The target is a CENP-V/GFA domain-containing protein: MVTRIARCRCGQLSATCTGDPVRVSVCHCRGCRRLTGGAFSAQARFPAEAVTLAGAFQTWERVGDSGRRAWFRWCPNCGATVMFVNEGYEDMPAIPIGAFADDDAPTPTLSIFEASKLPWVAVAGEGIEHFA

The starting binder is an antibody Fv: VH: QVQLVQSGAEVKKPGSSVKVSCKASGGTYSNFRISWVRQAPGQGLEYLGWIILNSGTTKYNEKFKGRVTITADKSTSTAYMELSSLRSEDTAVYYCARDDKTGTSSSPMAYWGQGTMVTVSS VL: DVVMTQSPLSLPVTLGQPASISCRSSQSLEPSDVDALLYWFQQRPGQSPRRLIYKVSNRDSGVPDRFSGSGSGTDFTLKISRVEAEDVGVYYCMQDTHSPRTFGQGTKLEIK

This is the structural model for those sequences.
């Protein structure tokens, strides 16, 4: 069984993830772009029982454009988010894939909300499904 | 066990307003949502809006924006729906419904109130 | 708004026989970062609606295993493997993937 560890920038907050993710996606929606401050968000979702947090964290609640809530677990020492949970999908917490700094970070299989994708961005890879 | 109890039936004249209450009891405290849905006689279900009880955050069906106001009193776990400028086509049973949390996942409209009949007639 | 179209609108069924209700959305319910938020409700005559199925295929507590939900994308189905007299009522699908939430028109299930 594969084990991956996602860490905040300073390393004190971590998420240990066992097994393969249920879903790995890139989201181009404007909300995700504003949330990350980057060109998109990229996250791997695991069964809740497969994720163990270690270290200190704070939780921030956000209401998204759809009206559904999300809860972000972030490091109070360095500000990095290590895990988030979406209302309706609390059984599948999401891990930003960039927090897996090693070469074995999960590879996306989905690229969603591409109607809002920045024009210079391309999501490349075999087996990736693309949605508007 | 979760229960939603709504206020009693109302008869109203066109142009007036109605305020229906929905008291949630049972279960543990949570960040649950109360949704409002209506059903005209012999018709299907029509979504009006919802409120997150703890924060007071609301979302409305745009069809009713400007006429519907949803509020809550979190100290009594009671949500209210007020519909103004009533017309005869607003005659319906008005339901409230509450989310549940099944395992670690929340899902909408798991528990329903008994319904409140609002009749608008001249 | 996302339109949810149910078929058939009227479903007479012989006791003990299977029943199938279709629900089609005008937009995909899957291209979010998670699975479809698609729900099924039953309303028995004179009663409030009751949720049967959450998130496409998960039965609520107390719902008999003769009820099953399936589907993806724009096409979703509620099946009853063996219809019983207590299954009489109106069945609604509802989507919560897109704002605002929208219901299908309802399917009236009757014993013939």

The site spans target strands and loops. The heavy chain mainly faces target Glu61 to Trp71 and Glu87 to Asp91. The light chain meets target Arg68 and gathers around Tyr89, with its CDR-L1 loop extending toward target Arg23, Arg45 and Phe131. Residues are numbered sequentially along each chain, not by an antibody scheme. All structures and effects on binding described here come from computation, not experiment.

The starting design is the first reference, and any variant that beats the reference replaces it. Changing light-chain Asp33 to Arg is predicted to stabilize the complex, and this variant becomes the reference. The aspartate forms a salt bridge and a backbone hydrogen bond with target Arg45. The arginine instead lies against target Leu110 and pairs with Glu129, which suggests that a long, positive side chain reaches a more favorable patch. Elsewhere, heavy-chain Asp99 gains a salt bridge to target Arg69.

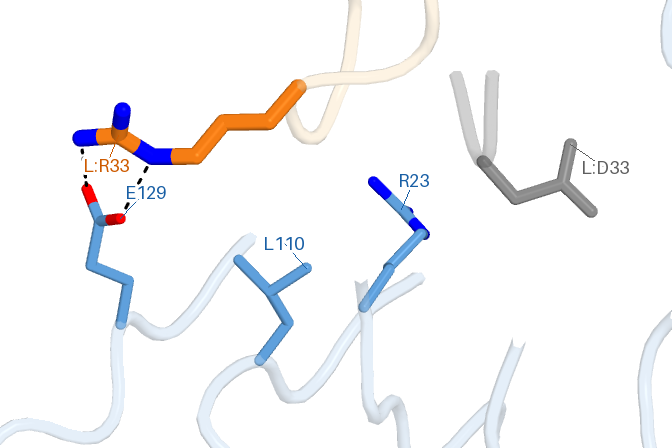
Light-chain Asp33 (gray, overlaid on the new pose) to Arg (orange), with target Arg23, Leu110 and Glu129 in blue. In every panel, a dashed line is a polar contact in that particular model; the description keeps to bonds found in a majority of the models.

With heavy-chain Asp99 changed to Trp, the variant underperforms badly in silico. This CDR-H3 aspartate sits among mixed charges, paired with target Arg69 but close to the similarly charged Glu87. The variant cannot be placed reliably on the target, so its contacts are unknown. A bulky indole may not fit where the small acid does.

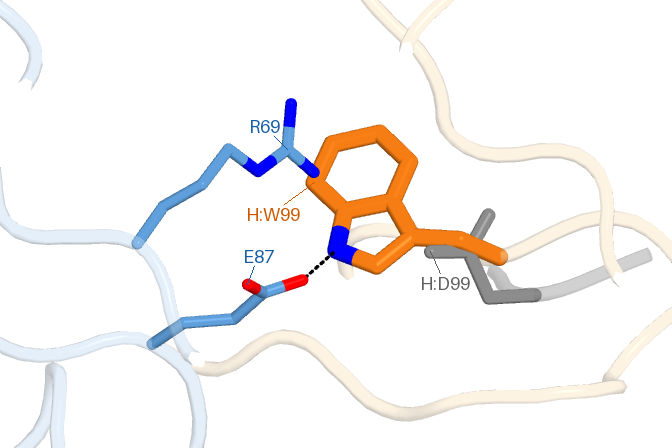
Heavy-chain Asp99 to Trp, with target Arg69 and Glu87.

Light-chain Lys55 to Ser, in CDR-L2, is predicted to destabilize the complex severely. The lysine donates a hydrogen bond to the backbone of target Gly88 and forms a salt bridge with Asp91. No trustworthy binding mode emerges for the variant, but serine is uncharged and probably too short to serve either partner.

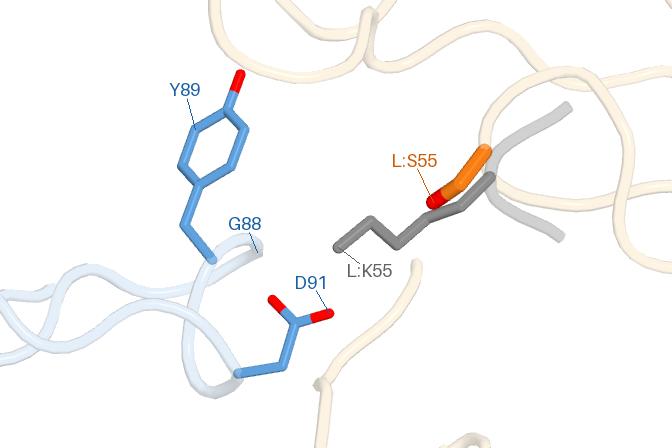
Light-chain Lys55 to Ser, with target Gly88, Tyr89 and Asp91.

The variant carrying light-chain Arg33 to Tyr underperforms in silico. Contacts with target Leu110 and Glu129 give way to packing against target Tyr89 and a backbone hydrogen bond with Arg23. The aromatic ring finds a surface to rest on, but this apparently does not repay the lost charge pair.

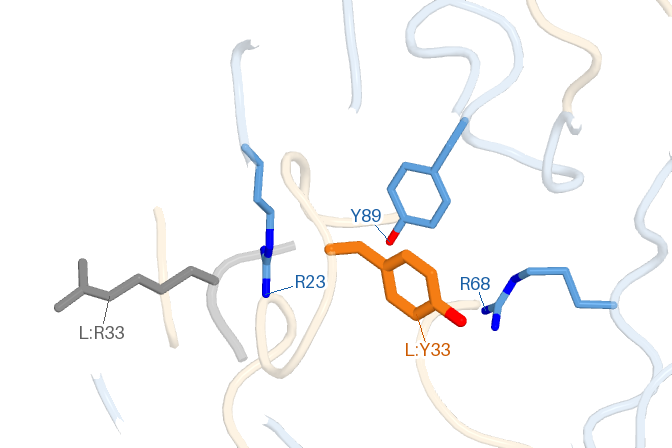
Light-chain Arg33 to Tyr, the reference overlaid on the new pose, with target Arg23, Arg68 and Tyr89.

A large destabilization is predicted when light-chain Leu37 changes to Glu. The leucine rests against the ring of target Tyr89, while the variant's placement is too uncertain to interpret. A likely cost is moving a carboxylate out of water and into a spot suited to a hydrocarbon.

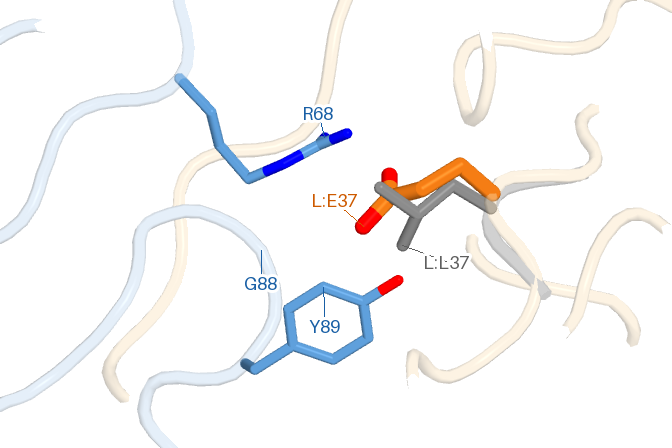
Light-chain Leu37 to Glu, overlaid on the reference pose, with target Arg68, Gly88 and Tyr89.

Light-chain Leu37 to Phe roughly matches the reference in silico, and leucine stays. Phenylalanine keeps the contact with target Tyr89 and also touches Arg68 and Gly88. The position evidently has room for a flat, nonpolar ring, although the broader contact brings no predicted advantage.

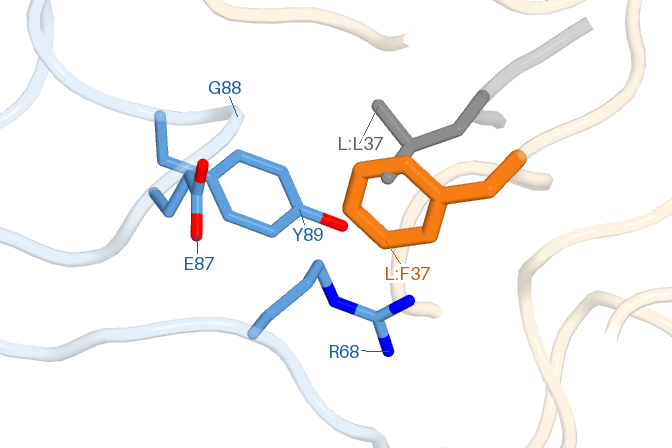
Light-chain Leu37 to Phe, with target Arg68, Glu87, Gly88 and Tyr89.

Changing light-chain Val34 to Leu gives a variant that outperforms in silico and becomes the reference. Valine touches only target Tyr89, whereas leucine keeps that contact and extends to target Arg23. The extra carbon probably lets it span the two, since the hydrocarbon stem of an arginine can serve as a packing surface.

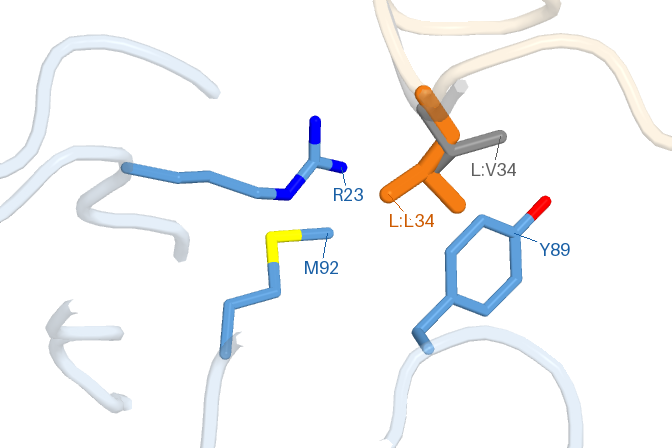
Light-chain Val34 to Leu, with target Arg23, Tyr89 and Met92.

Light-chain Leu37 to Ile underperforms by a wide margin in silico. The side chain stays on target Tyr89 but trades Arg68 for Gly88. In the same loop, light-chain Ser32 leaves target Ile112 and Phe131, and light-chain Asp35 comes close to the like charge of target Asp91. Isoleucine is the same size as leucine, so its branching next to the backbone may be what unsettles CDR-L1.

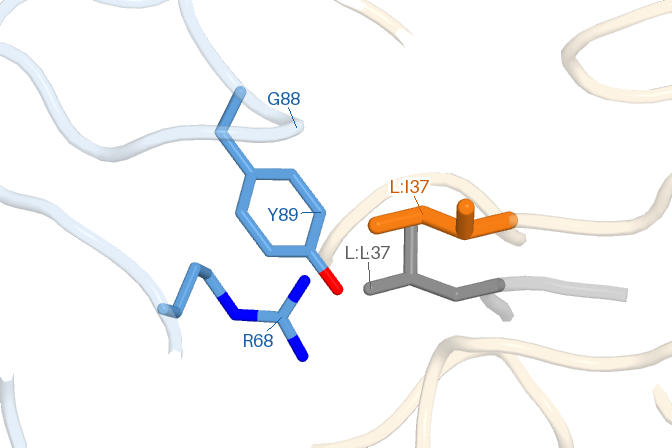
Light-chain Leu37 to Ile, with target Arg68, Gly88 and Tyr89.

The complex is predicted to be destabilized by light-chain Leu37 to Trp. Tryptophan retains target Arg68 and Tyr89 and adds Gly88, but hydrogen bonds disappear elsewhere, from heavy-chain Lys59 to the backbone of target Asp65 and from heavy-chain Ser106 to target Glu90. The larger ring may fit only by shifting how the whole Fv sits.

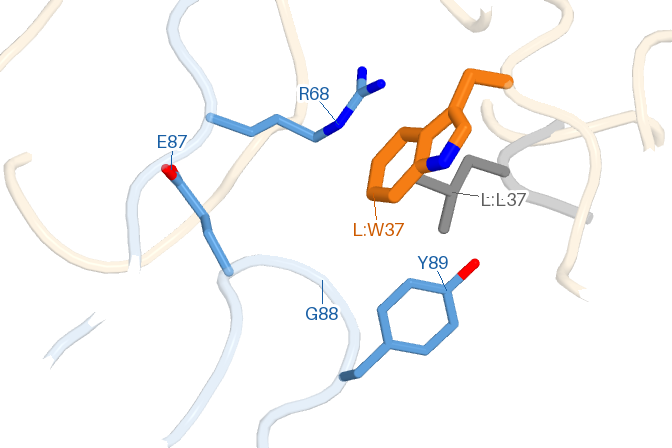
Light-chain Leu37 to Trp, with target Arg68, Glu87, Gly88 and Tyr89.

In CDR-H1, heavy-chain Asn31 to His underperforms in silico. The asparagine side chain hydrogen-bonds to both target Glu61 and Arg69, whereas histidine keeps only a backbone bond to Arg69. An amide can donate to an acid while accepting from an arginine, and the imidazole seems unable to reproduce that geometry here.

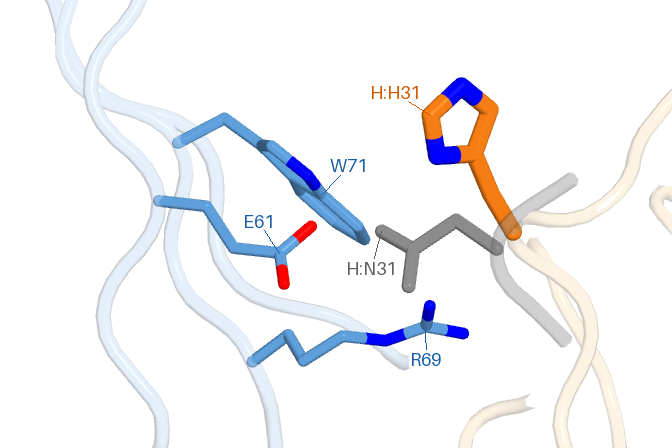
Heavy-chain Asn31 to His, with target Glu61, Arg69 and Trp71.

Heavy-chain Ile52 to Thr, in CDR-H2, is predicted to destabilize the complex. Isoleucine lies against target Arg69, which the smaller, more polar threonine only grazes. Heavy-chain Asn31 also loses its hydrogen bond to target Glu61 and its backbone bond to Arg69, so the nonpolar bulk may help hold that polar network in place.

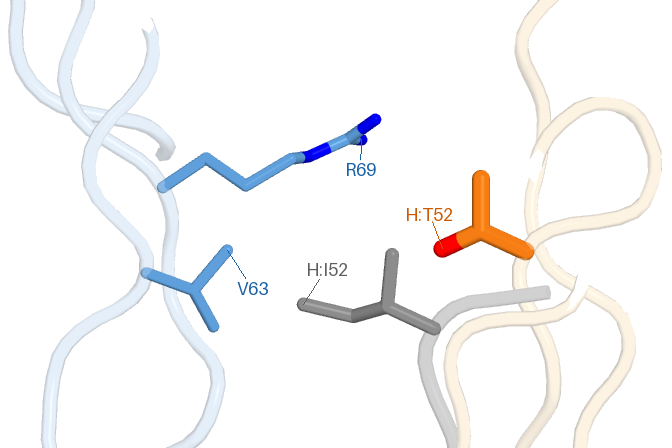
Heavy-chain Ile52 to Thr, with target Val63 and Arg69.

When light-chain Arg33 changes to Thr, the variant underperforms sharply in silico. The salt bridge to target Glu129 is replaced by a glancing contact with Arg23, and neighboring light-chain Ser32 comes off target Phe131. Threonine has neither the charge nor the length of arginine, which probably accounts for the drop.

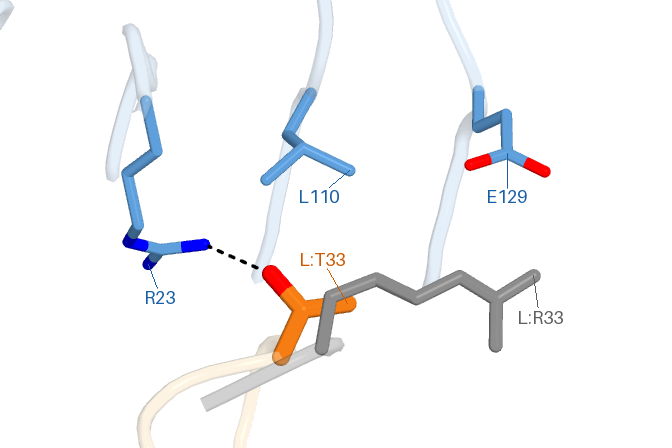
Light-chain Arg33 to Thr, with target Arg23, Leu110 and Glu129.

Heavy-chain Asp99 to Pro is predicted to destabilize the complex greatly. In the current reference the aspartate shows only an apparently unfavorable approach to target Glu87, and proline makes no consistent contact, so the direct contacts do not explain the result. Proline restricts the backbone and removes its amide hydrogen, and may distort CDR-H3.

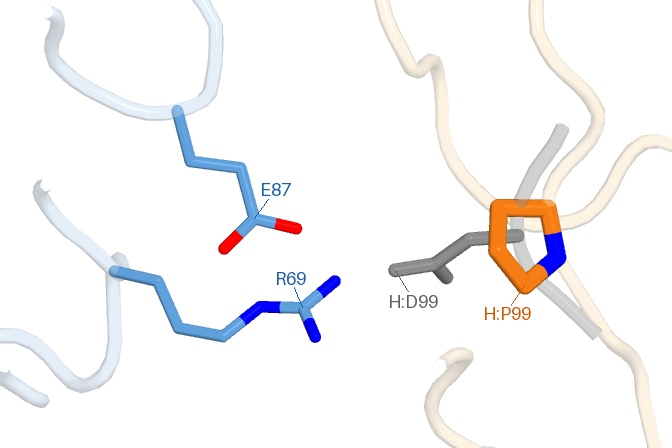
Heavy-chain Asp99 to Pro, with target Arg69 and Glu87.

The light-chain Leu34 to Arg variant underperforms in silico. It holds on to target Tyr89 but no longer touches Arg23, and light-chain Ser32 loses its backbone hydrogen bond to that same arginine. A positive charge plausibly makes a poorer neighbor for target Arg23 than a neutral hydrocarbon does.

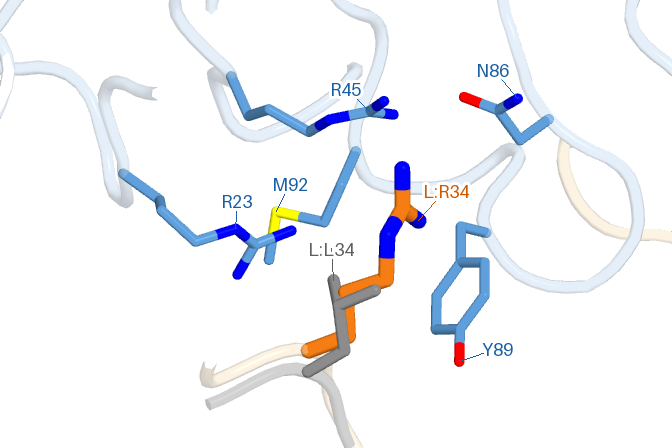
Light-chain Leu34 to Arg, with target Arg23, Arg45, Asn86, Tyr89 and Met92.

Light-chain Asp35 to Pro is predicted to stabilize the complex and is carried forward in the new reference. The aspartate, paired with target Arg23 in the starting design, by now offers only a backbone hydrogen bond to target Tyr89. Proline preserves that bond and sets its ring against target Tyr89 and Met92. A nonpolar ring seems better suited to this aromatic and sulfur-containing surface than an unpaired acid, and it may also stiffen the loop.

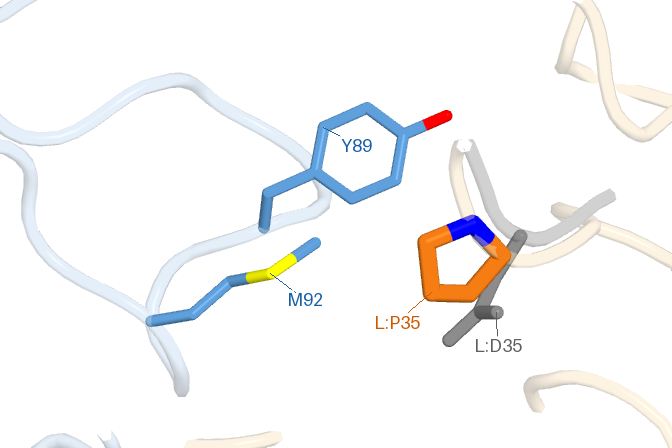
Light-chain Asp35 to Pro, with target Tyr89 and Met92.

Returning light-chain Arg33 to Asp makes the variant underperform heavily in silico. The aspartate touches target Leu110, but it puts a negative charge beside Glu129, where arginine supplies both packing and a salt bridge. Its original pairing with target Arg45 does not return. Exchanging attraction for repulsion is the likely cause.

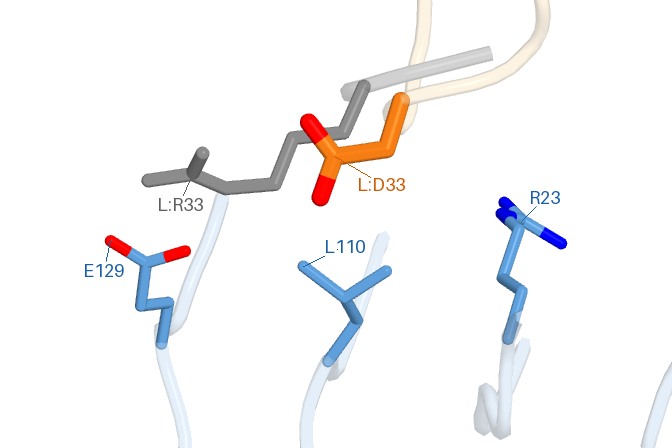
Light-chain Arg33 to Asp, with target Arg23, Leu110 and Glu129.

For light-chain Leu37 to Val, the prediction is a strongly destabilized complex. Valine still touches target Tyr89 but loses Gly88, and light-chain Lys55 gives up both its hydrogen bond to target Gly88 and its salt bridge with Asp91. New CDR-H3 contacts with target Arg69 and Trp71 do not appear to compensate. As with isoleucine, branching next to the backbone seems poorly tolerated.

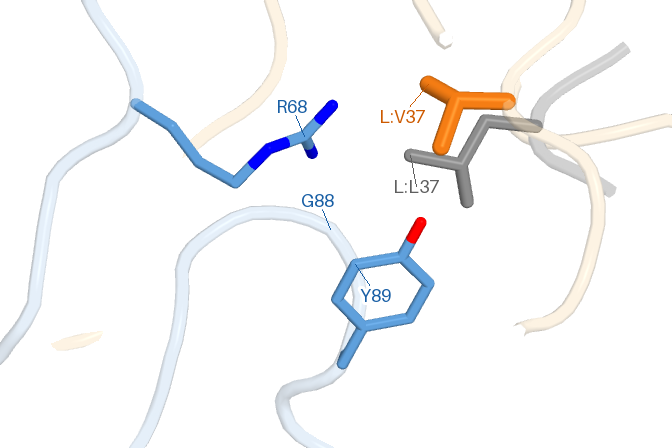
Light-chain Leu37 to Val, with target Arg68, Gly88 and Tyr89.

The best design of the series combines light-chain Asp33 to Arg, Val34 to Leu and Asp35 to Pro: VH: QVQLVQSGAEVKKPGSSVKVSCKASGGTYSNFRISWVRQAPGQGLEYLGWIILNSGTTKYNEKFKGRVTITADKSTSTAYMELSSLRSEDTAVYYCARDDKTGTSSSPMAYWGQGTMVTVSS VL: DVVMTQSPLSLPVTLGQPASISCRSSQSLEPSRLPALLYWFQQRPGQSPRRLIYKVSNRDSGVPDRFSGSGSGTDFTLKISRVEAEDVGVYYCMQDTHSPRTFGQGTKLEIK

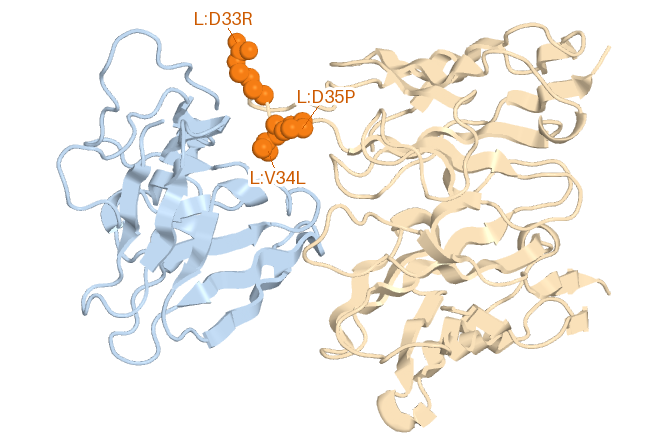
The final complex, with the target in pale blue, the binder in pale orange and the side chains that differ from the start as orange spheres.

This design far outperforms the start in silico, although its interface is modelled with only moderate confidence. The predictions favor a CDR-L1 that offers one well-placed positive charge followed by a nonpolar surface. On the light chain, that means Arg33 reaching target Glu129, Leu34 spanning target Arg23 and Tyr89, and Pro35 resting on target Tyr89 and Met92. Light-chain position 37 does best with leucine or phenylalanine against the same tyrosine, and light-chain Lys55 supplies the length and charge to engage target Gly88 and Asp91. On the heavy chain, the models prefer the amide of Asn31 beside target Glu61 and Arg69, and the nonpolar bulk of Ile52 against target Val63 and Arg69. They also favor keeping heavy-chain Asp99, though its role is unclear and only two drastic replacements are compared.

The predictions disfavor Asp, Thr or Tyr at light-chain 33, a positive charge at 34, an acidic, beta-branched or oversized side chain at 37, and a short, neutral one at 55. They likewise argue against His at heavy-chain 31, Thr at 52, and Trp or Pro at 99. Added contacts alone are a poor guide: what the models reward is close nonpolar packing around target Tyr89 that leaves the salt bridges to target Asp91 and Glu129 intact.